Researcher: The target is a putative transcriptional regulator, possibly just one domain of it, and the binder is an 88-residue minibinder.

Target: MRRLGDLEAEIMDRLWTWDRPATVREIVDDLNRTRPLAYTTVMTVADILHRKGLLRREKSGRAWSYRPACSREAYSAALMRDVLGESPNPTGALAHLVEQLTPEELAALRTAIDSVDTTDRDPRRPGADPR

Starting binder: SPESEERLVRRAIEEARRDRSRLRVVDGIITIEARDPETGRPVTLVFYPDDDDGFVKVAVIYTDDEDPDEPEPEYVLMPLEEYRALLQ

What is the site like?

Modeller: It is largely helical. The target's Tyr39, Thr40, Met43, Thr44 and Ile48 offer packing surface, flanked by charged residues such as Glu8, Arg25 and Arg62. All structures and binding changes here are predictions, not measurements. Each variant is compared with the parent, the best design so far.

Researcher: Can I order I61L/D69Y without worrying about losing binding?

Modeller: No, predicted binding drops. In the parent, binder Ile61 packs against target Thr40 and Met43, while binder Asp69 forms a salt bridge with target Arg25. Tyrosine cannot keep that bridge, but the variant has no reliable pose, and either swap could be responsible.

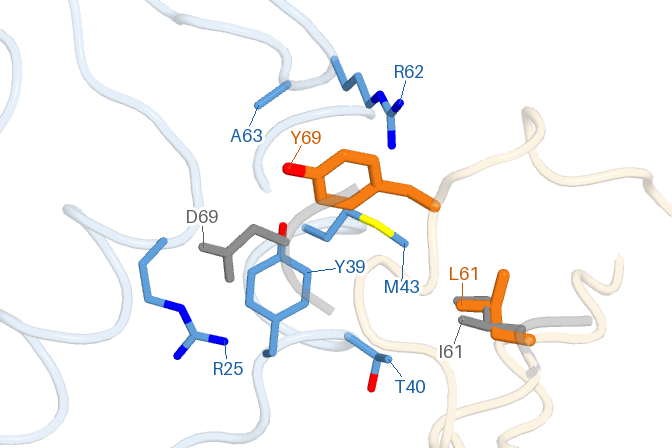
I61L/D69Y near target Arg25, Tyr39, Thr40 and Met43, with old side chains gray, new ones orange and target residues blue. In every panel, a dashed line is a polar contact in that particular model; the description keeps to bonds found in a majority of the models.

Researcher: Is D69E/E70K an upgrade over the parent?

Modeller: Yes, a predicted upgrade, and it becomes the parent. Binder Glu69 packs on target Tyr39 and pairs with Arg62 instead of Arg25. Binder Lys70 only grazes target Arg62, giving up the glutamate's hydrogen bonds to the target backbone. The pose shifts, moving binder Tyr48's hydrogen bond from target Asp47 to Glu8, so the gain is hard to assign.

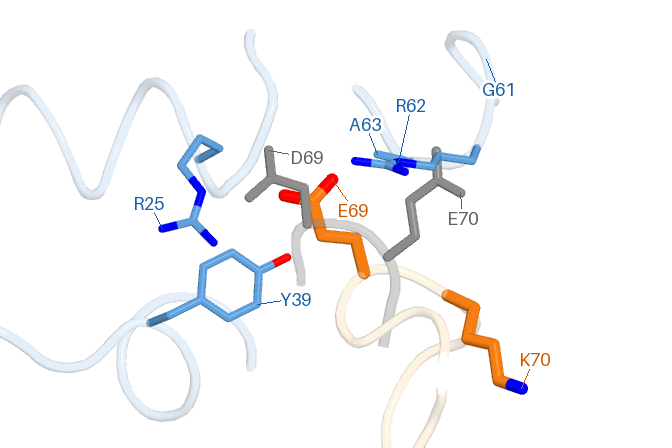
D69E/E70K near target Arg25, Tyr39 and Arg62.

Researcher: How does D27F/K70E change affinity?

Modeller: It is predicted to lower it sharply, leaving no dependable pose. Binder Asp27 sits near target Asp6 and Glu10 but pairs with Arg35. Losing that salt bridge may outweigh any relief from repulsion, though reversing the charge at binder position 70 could also matter.

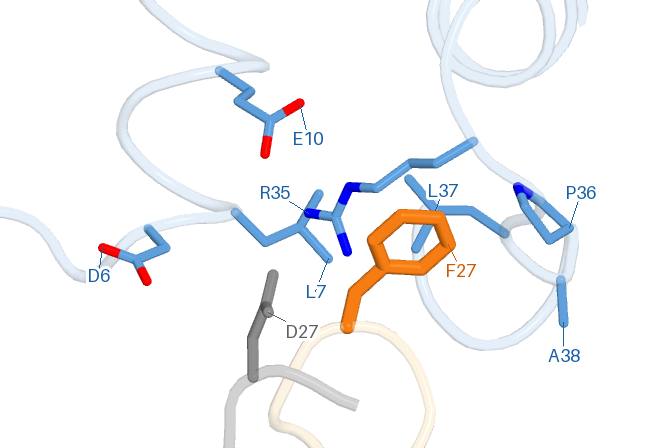
D27F near target Asp6, Glu10 and Arg35.

Researcher: Would you classify binding with D52N/Y75F as increased, decreased or unchanged?

Modeller: Greatly decreased, in the prediction. Asparagine removes the charge that pairs binder Asp52 with target Arg2. Phenylalanine keeps the ring that binder Tyr75 lays against target Ile48 and Arg51, but lacks the hydroxyl for bonding to Asp47. No convincing pose remains to show which matters.

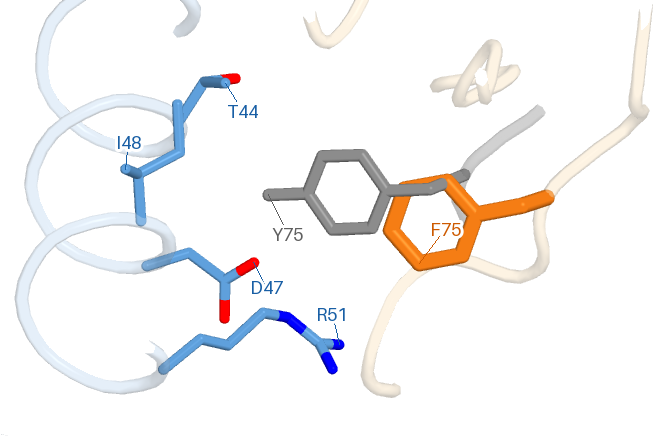
Y75F near target Asp47, Ile48 and Arg51.

Researcher: Is binding worse or better with Y48H/D50A?

Modeller: Much worse, as modelled, with no trustworthy pose. Binder Tyr48 hydrogen-bonds to target Glu8 and packs on Val45 and Ile48; the shorter histidine may not span both. Alanine also removes binder Asp50's salt bridge with target Arg2.

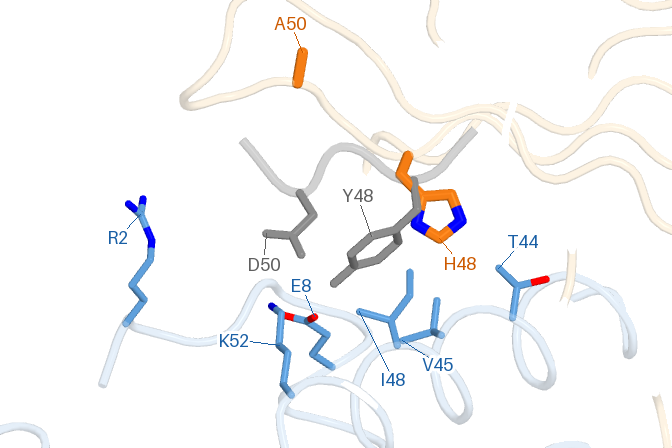
Y48H/D50A near target Arg2, Glu8, Val45 and Ile48.

Researcher: Following Y48F/D50S, how does the binder compare with the parent?

Modeller: It is expected to bind far worse, again without a settled pose. Keeping a six-membered ring is not enough here. The groups that bond to target Glu8 and Arg2 go together, so their contributions stay entangled.

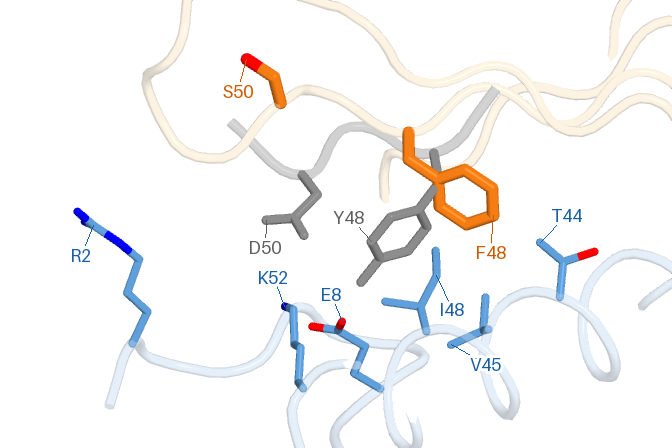
Y48F/D50S near target Arg2, Glu8 and Ile48.

Researcher: Can I order I61S/E69V without risking binding?

Modeller: No, binding likely drops steeply, and the pose is uncertain. Serine offers little hydrophobic surface to target Thr40 and Met43, and valine cannot replace binder Glu69's salt bridge with target Arg62. Either could hurt.

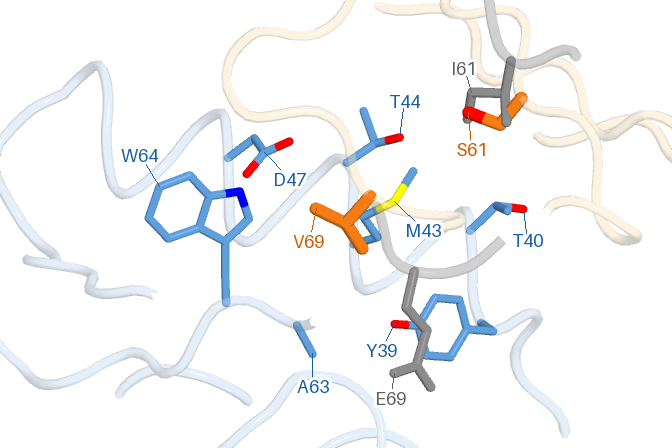
I61S/E69V near target Tyr39, Thr40 and Met43.

Researcher: Is T44M/D50N an upgrade?

Modeller: No, a large predicted downgrade, with no reliable pose. Binder Thr44 rests on target Thr40, where methionine may be too long. Asparagine also neutralizes binder Asp50, a partner of target Arg2.

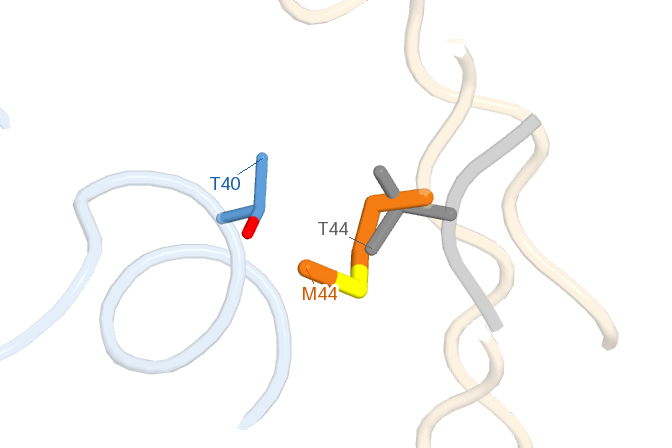
T44M beside target Thr40.

Researcher: How does I61R change affinity?

Modeller: It probably lowers it greatly, and this swap acts alone. No credible pose emerges. Binder Ile61 covers target Thr40 and Met43, which suggests a long, charged side chain suits that uncharged patch poorly.

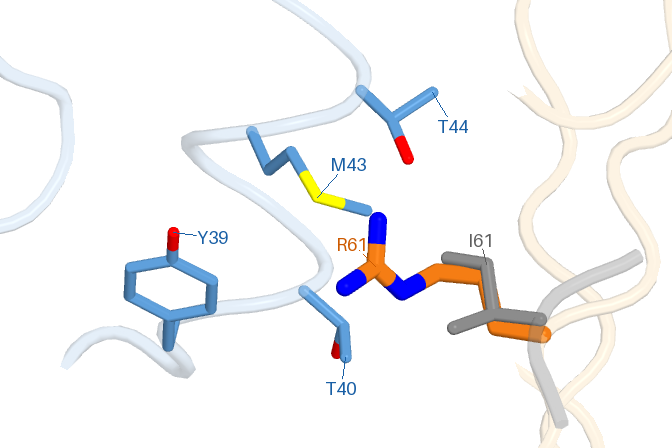
I61R near target Thr40 and Met43.

Researcher: How would you classify binding with E69Q/Y75W?

Modeller: Strongly decreased, by prediction, with the pose unresolved. Glutamine keeps binder Glu69's shape but loses the charge facing target Arg62. Tryptophan replaces the hydroxyl facing target Asp47 with a bulkier ring. Neither effect is isolated.

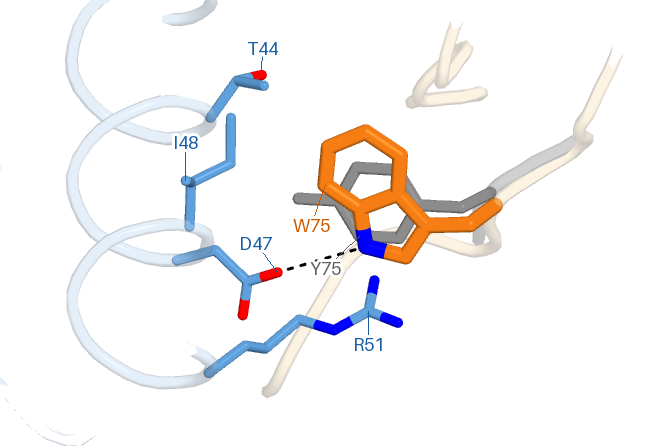
Y75W near target Asp47, Ile48 and Arg51.

Researcher: Is binding worse or better with V46I/D52E?

Modeller: Far worse in the model, with no firm pose. Binder Val46 packs on target Thr44, and binder Asp52 pairs with target Arg2. Each swap adds just one carbon, so crowding is possible, but the contacts don't explain so large a drop.

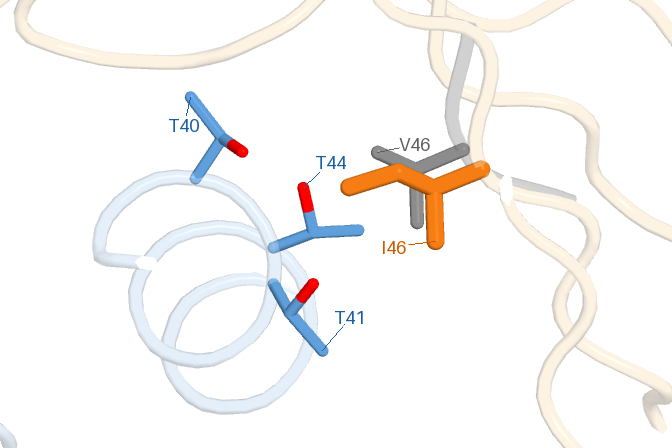
V46I near target Thr40, Thr41 and Thr44.

Researcher: Following E69D, how does the binder compare?

Modeller: It should bind comparably, and the parent stays. Binder Asp69 loses the salt bridge and only brushes target Lys59, Gly61 and Arg62, while binder Pro68 and Glu72 gain packing on target Arg62 and Arg57. That bridge seems dispensable, hinting that the earlier gain owed more to E70K.

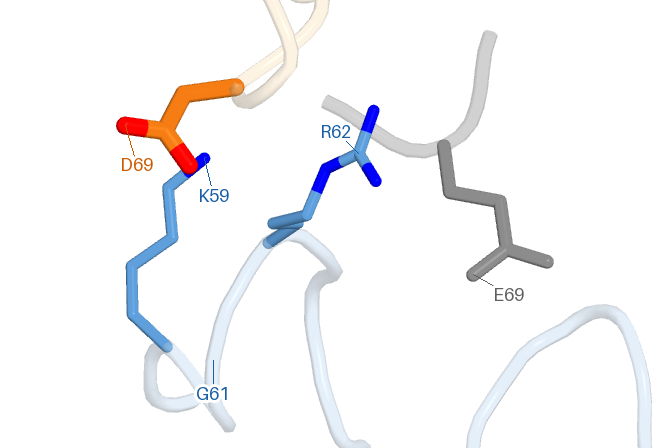
E69D near target Lys59, Gly61 and Arg62.

Researcher: Can I order D52S/D53E without losing binding?

Modeller: Yes, predicted binding holds steady, though the swaps aren't kept. Binder Ser52 loses the bridge to target Arg2, and binder position 53 makes no lasting contact either way. That bridge looks expendable too, casting more suspicion on Y75F and V46I in the earlier pairs.

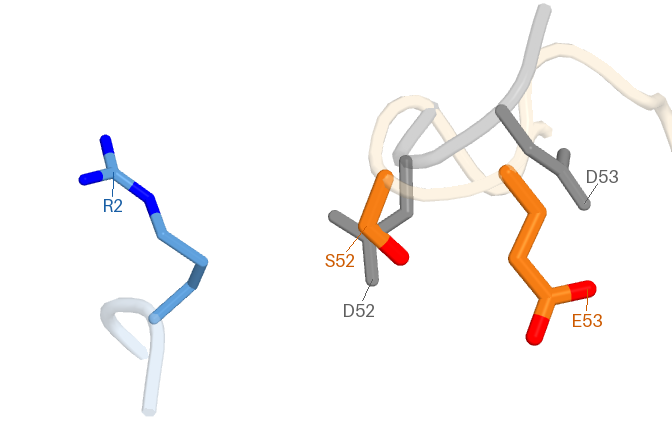
D52S/D53E near target Arg2.

Researcher: Is D27E/Y48F an upgrade?

Modeller: No, a steep predicted downgrade, without a dependable pose. Glutamate keeps the charge facing target Arg35, while phenylalanine cannot hydrogen-bond to target Glu8. Binder Asp50 is intact this time, which points toward the tyrosine's hydroxyl, although D27E may contribute.

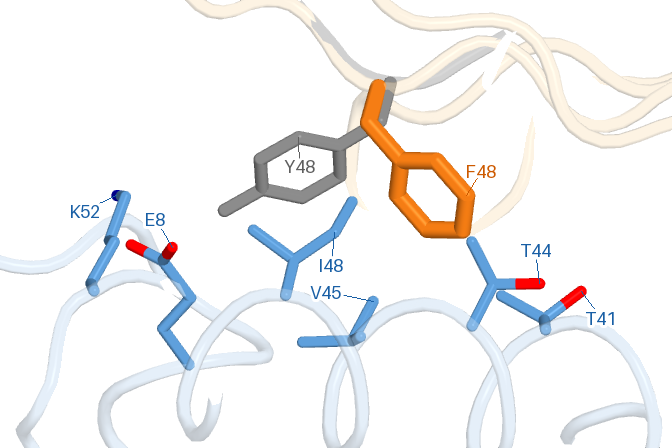
Y48F near target Glu8, Val45 and Ile48.

Researcher: How does E69W change affinity?

Modeller: It probably lowers it sharply, and no clear pose survives. Binder Glu69 lies against target Tyr39 and Arg62. Since aspartate manages without the salt bridge, tryptophan's bulk or lack of negative charge is the likelier problem.

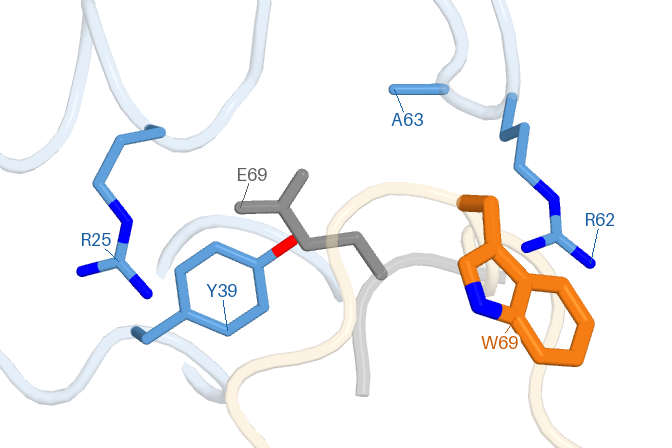
E69W near target Arg25, Tyr39 and Arg62.

Researcher: How would you classify binding with E66P/K70D?

Modeller: Increased, as computed, making this the parent. Where lysine only skimmed target Arg62, binder Asp70 hydrogen-bonds to target Tyr39 and the backbones of Arg62 and Trp64, and packs on Met43, Ala63 and Trp64. A short acid plausibly fits among these hydrogen-bond donors. Binder position 66 has no steady contact before or after, but proline could help by stiffening the loop.

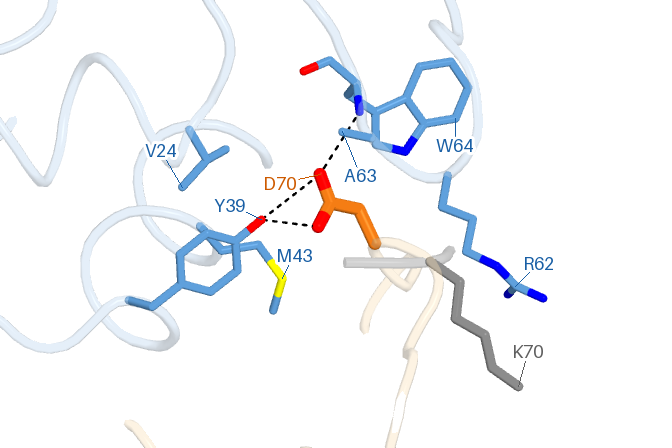
K70D near target Tyr39, Met43, Arg62 and Trp64.

Researcher: Is binding worse or better with P68I?

Modeller: Better in the prediction, so it carries forward. Like the proline, binder Ile68 scarcely reaches target Arg62. Its neighbour Glu69, however, gains a salt bridge with target Arg25, a backbone hydrogen bond with Arg62 and packing on Ala63. Removing proline may let the loop settle, outweighing some lost packing on target Thr40.

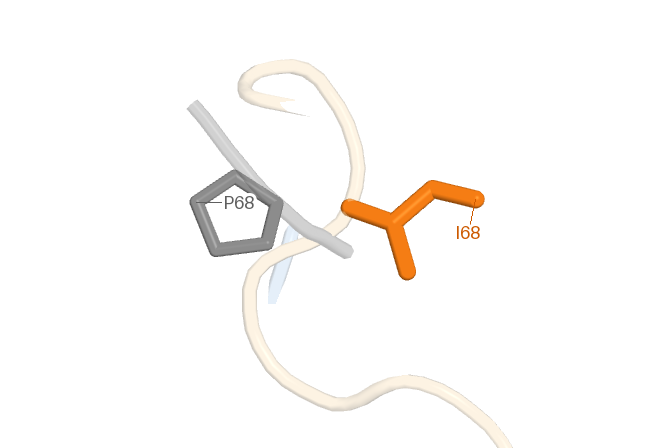
Close-up of P68I on the binder.

Researcher: Following T31D/T44A, how does the binder compare?

Modeller: It is predicted to bind better and becomes the parent. Binder Thr31 only grazed target Thr41, whereas Asp31 hydrogen-bonds to Thr40, Thr41 and the latter's backbone. A carboxylate suits those hydroxyls and the backbone amide near a helix's start. Binder Ala44 still packs on target Thr40 and may make room, but the swaps share the credit.

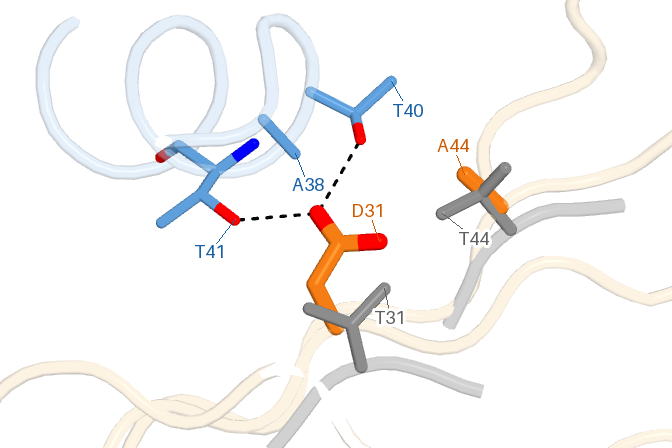
T31D/T44A near target Ala38, Thr40 and Thr41.

Researcher: Which design is best overall?

Modeller: That one, with a confidently modelled interface and far better predicted binding than the start. Relative to the starting binder, it carries T31D/T44A/E66P/P68I/D69E/E70D.

Final binder: SPESEERLVRRAIEEARRDRSRLRVVDGIIDIEARDPETGRPVALVFYPDDDDGFVKVAVIYTDDPDIEDPEPEYVLMPLEEYRALLQ

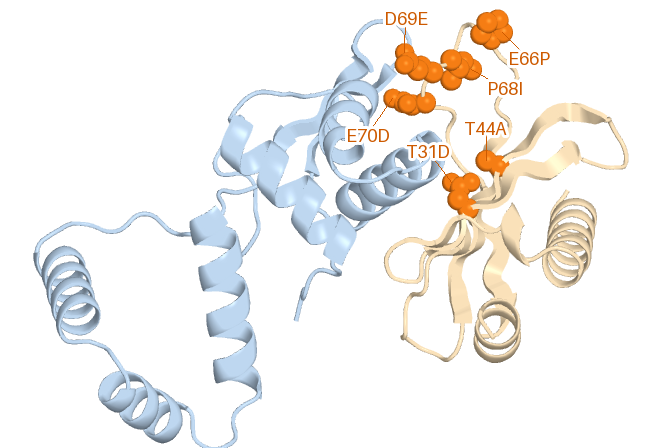
The final complex, with the target pale blue, the binder pale orange and side chains that differ from the start as orange spheres.

Researcher: What does this target want from a binder?

Modeller: The predictions favor compact, nonpolar side chains on the binder's strands, Ala44, Val46 and Ile61, over target Thr40, Met43 and Thr44. They favor keeping binder Tyr48 and Tyr75, whose rings pack on target Ile48 and whose hydroxyls reach Glu8 and Asp47. They also favor well-placed binder acids: Asp27 by target Arg35, Asp31 at Thr40 and Thr41, Glu69 by Arg25, and Asp70 between Tyr39 and Trp64, with isoleucine preferred to proline at binder position 68. The clearest things to avoid are arginine at binder position 61 and tryptophan at 69. Replacing either tyrosine or enlarging binder positions 44 and 46 also looks risky, though that evidence comes only from paired swaps.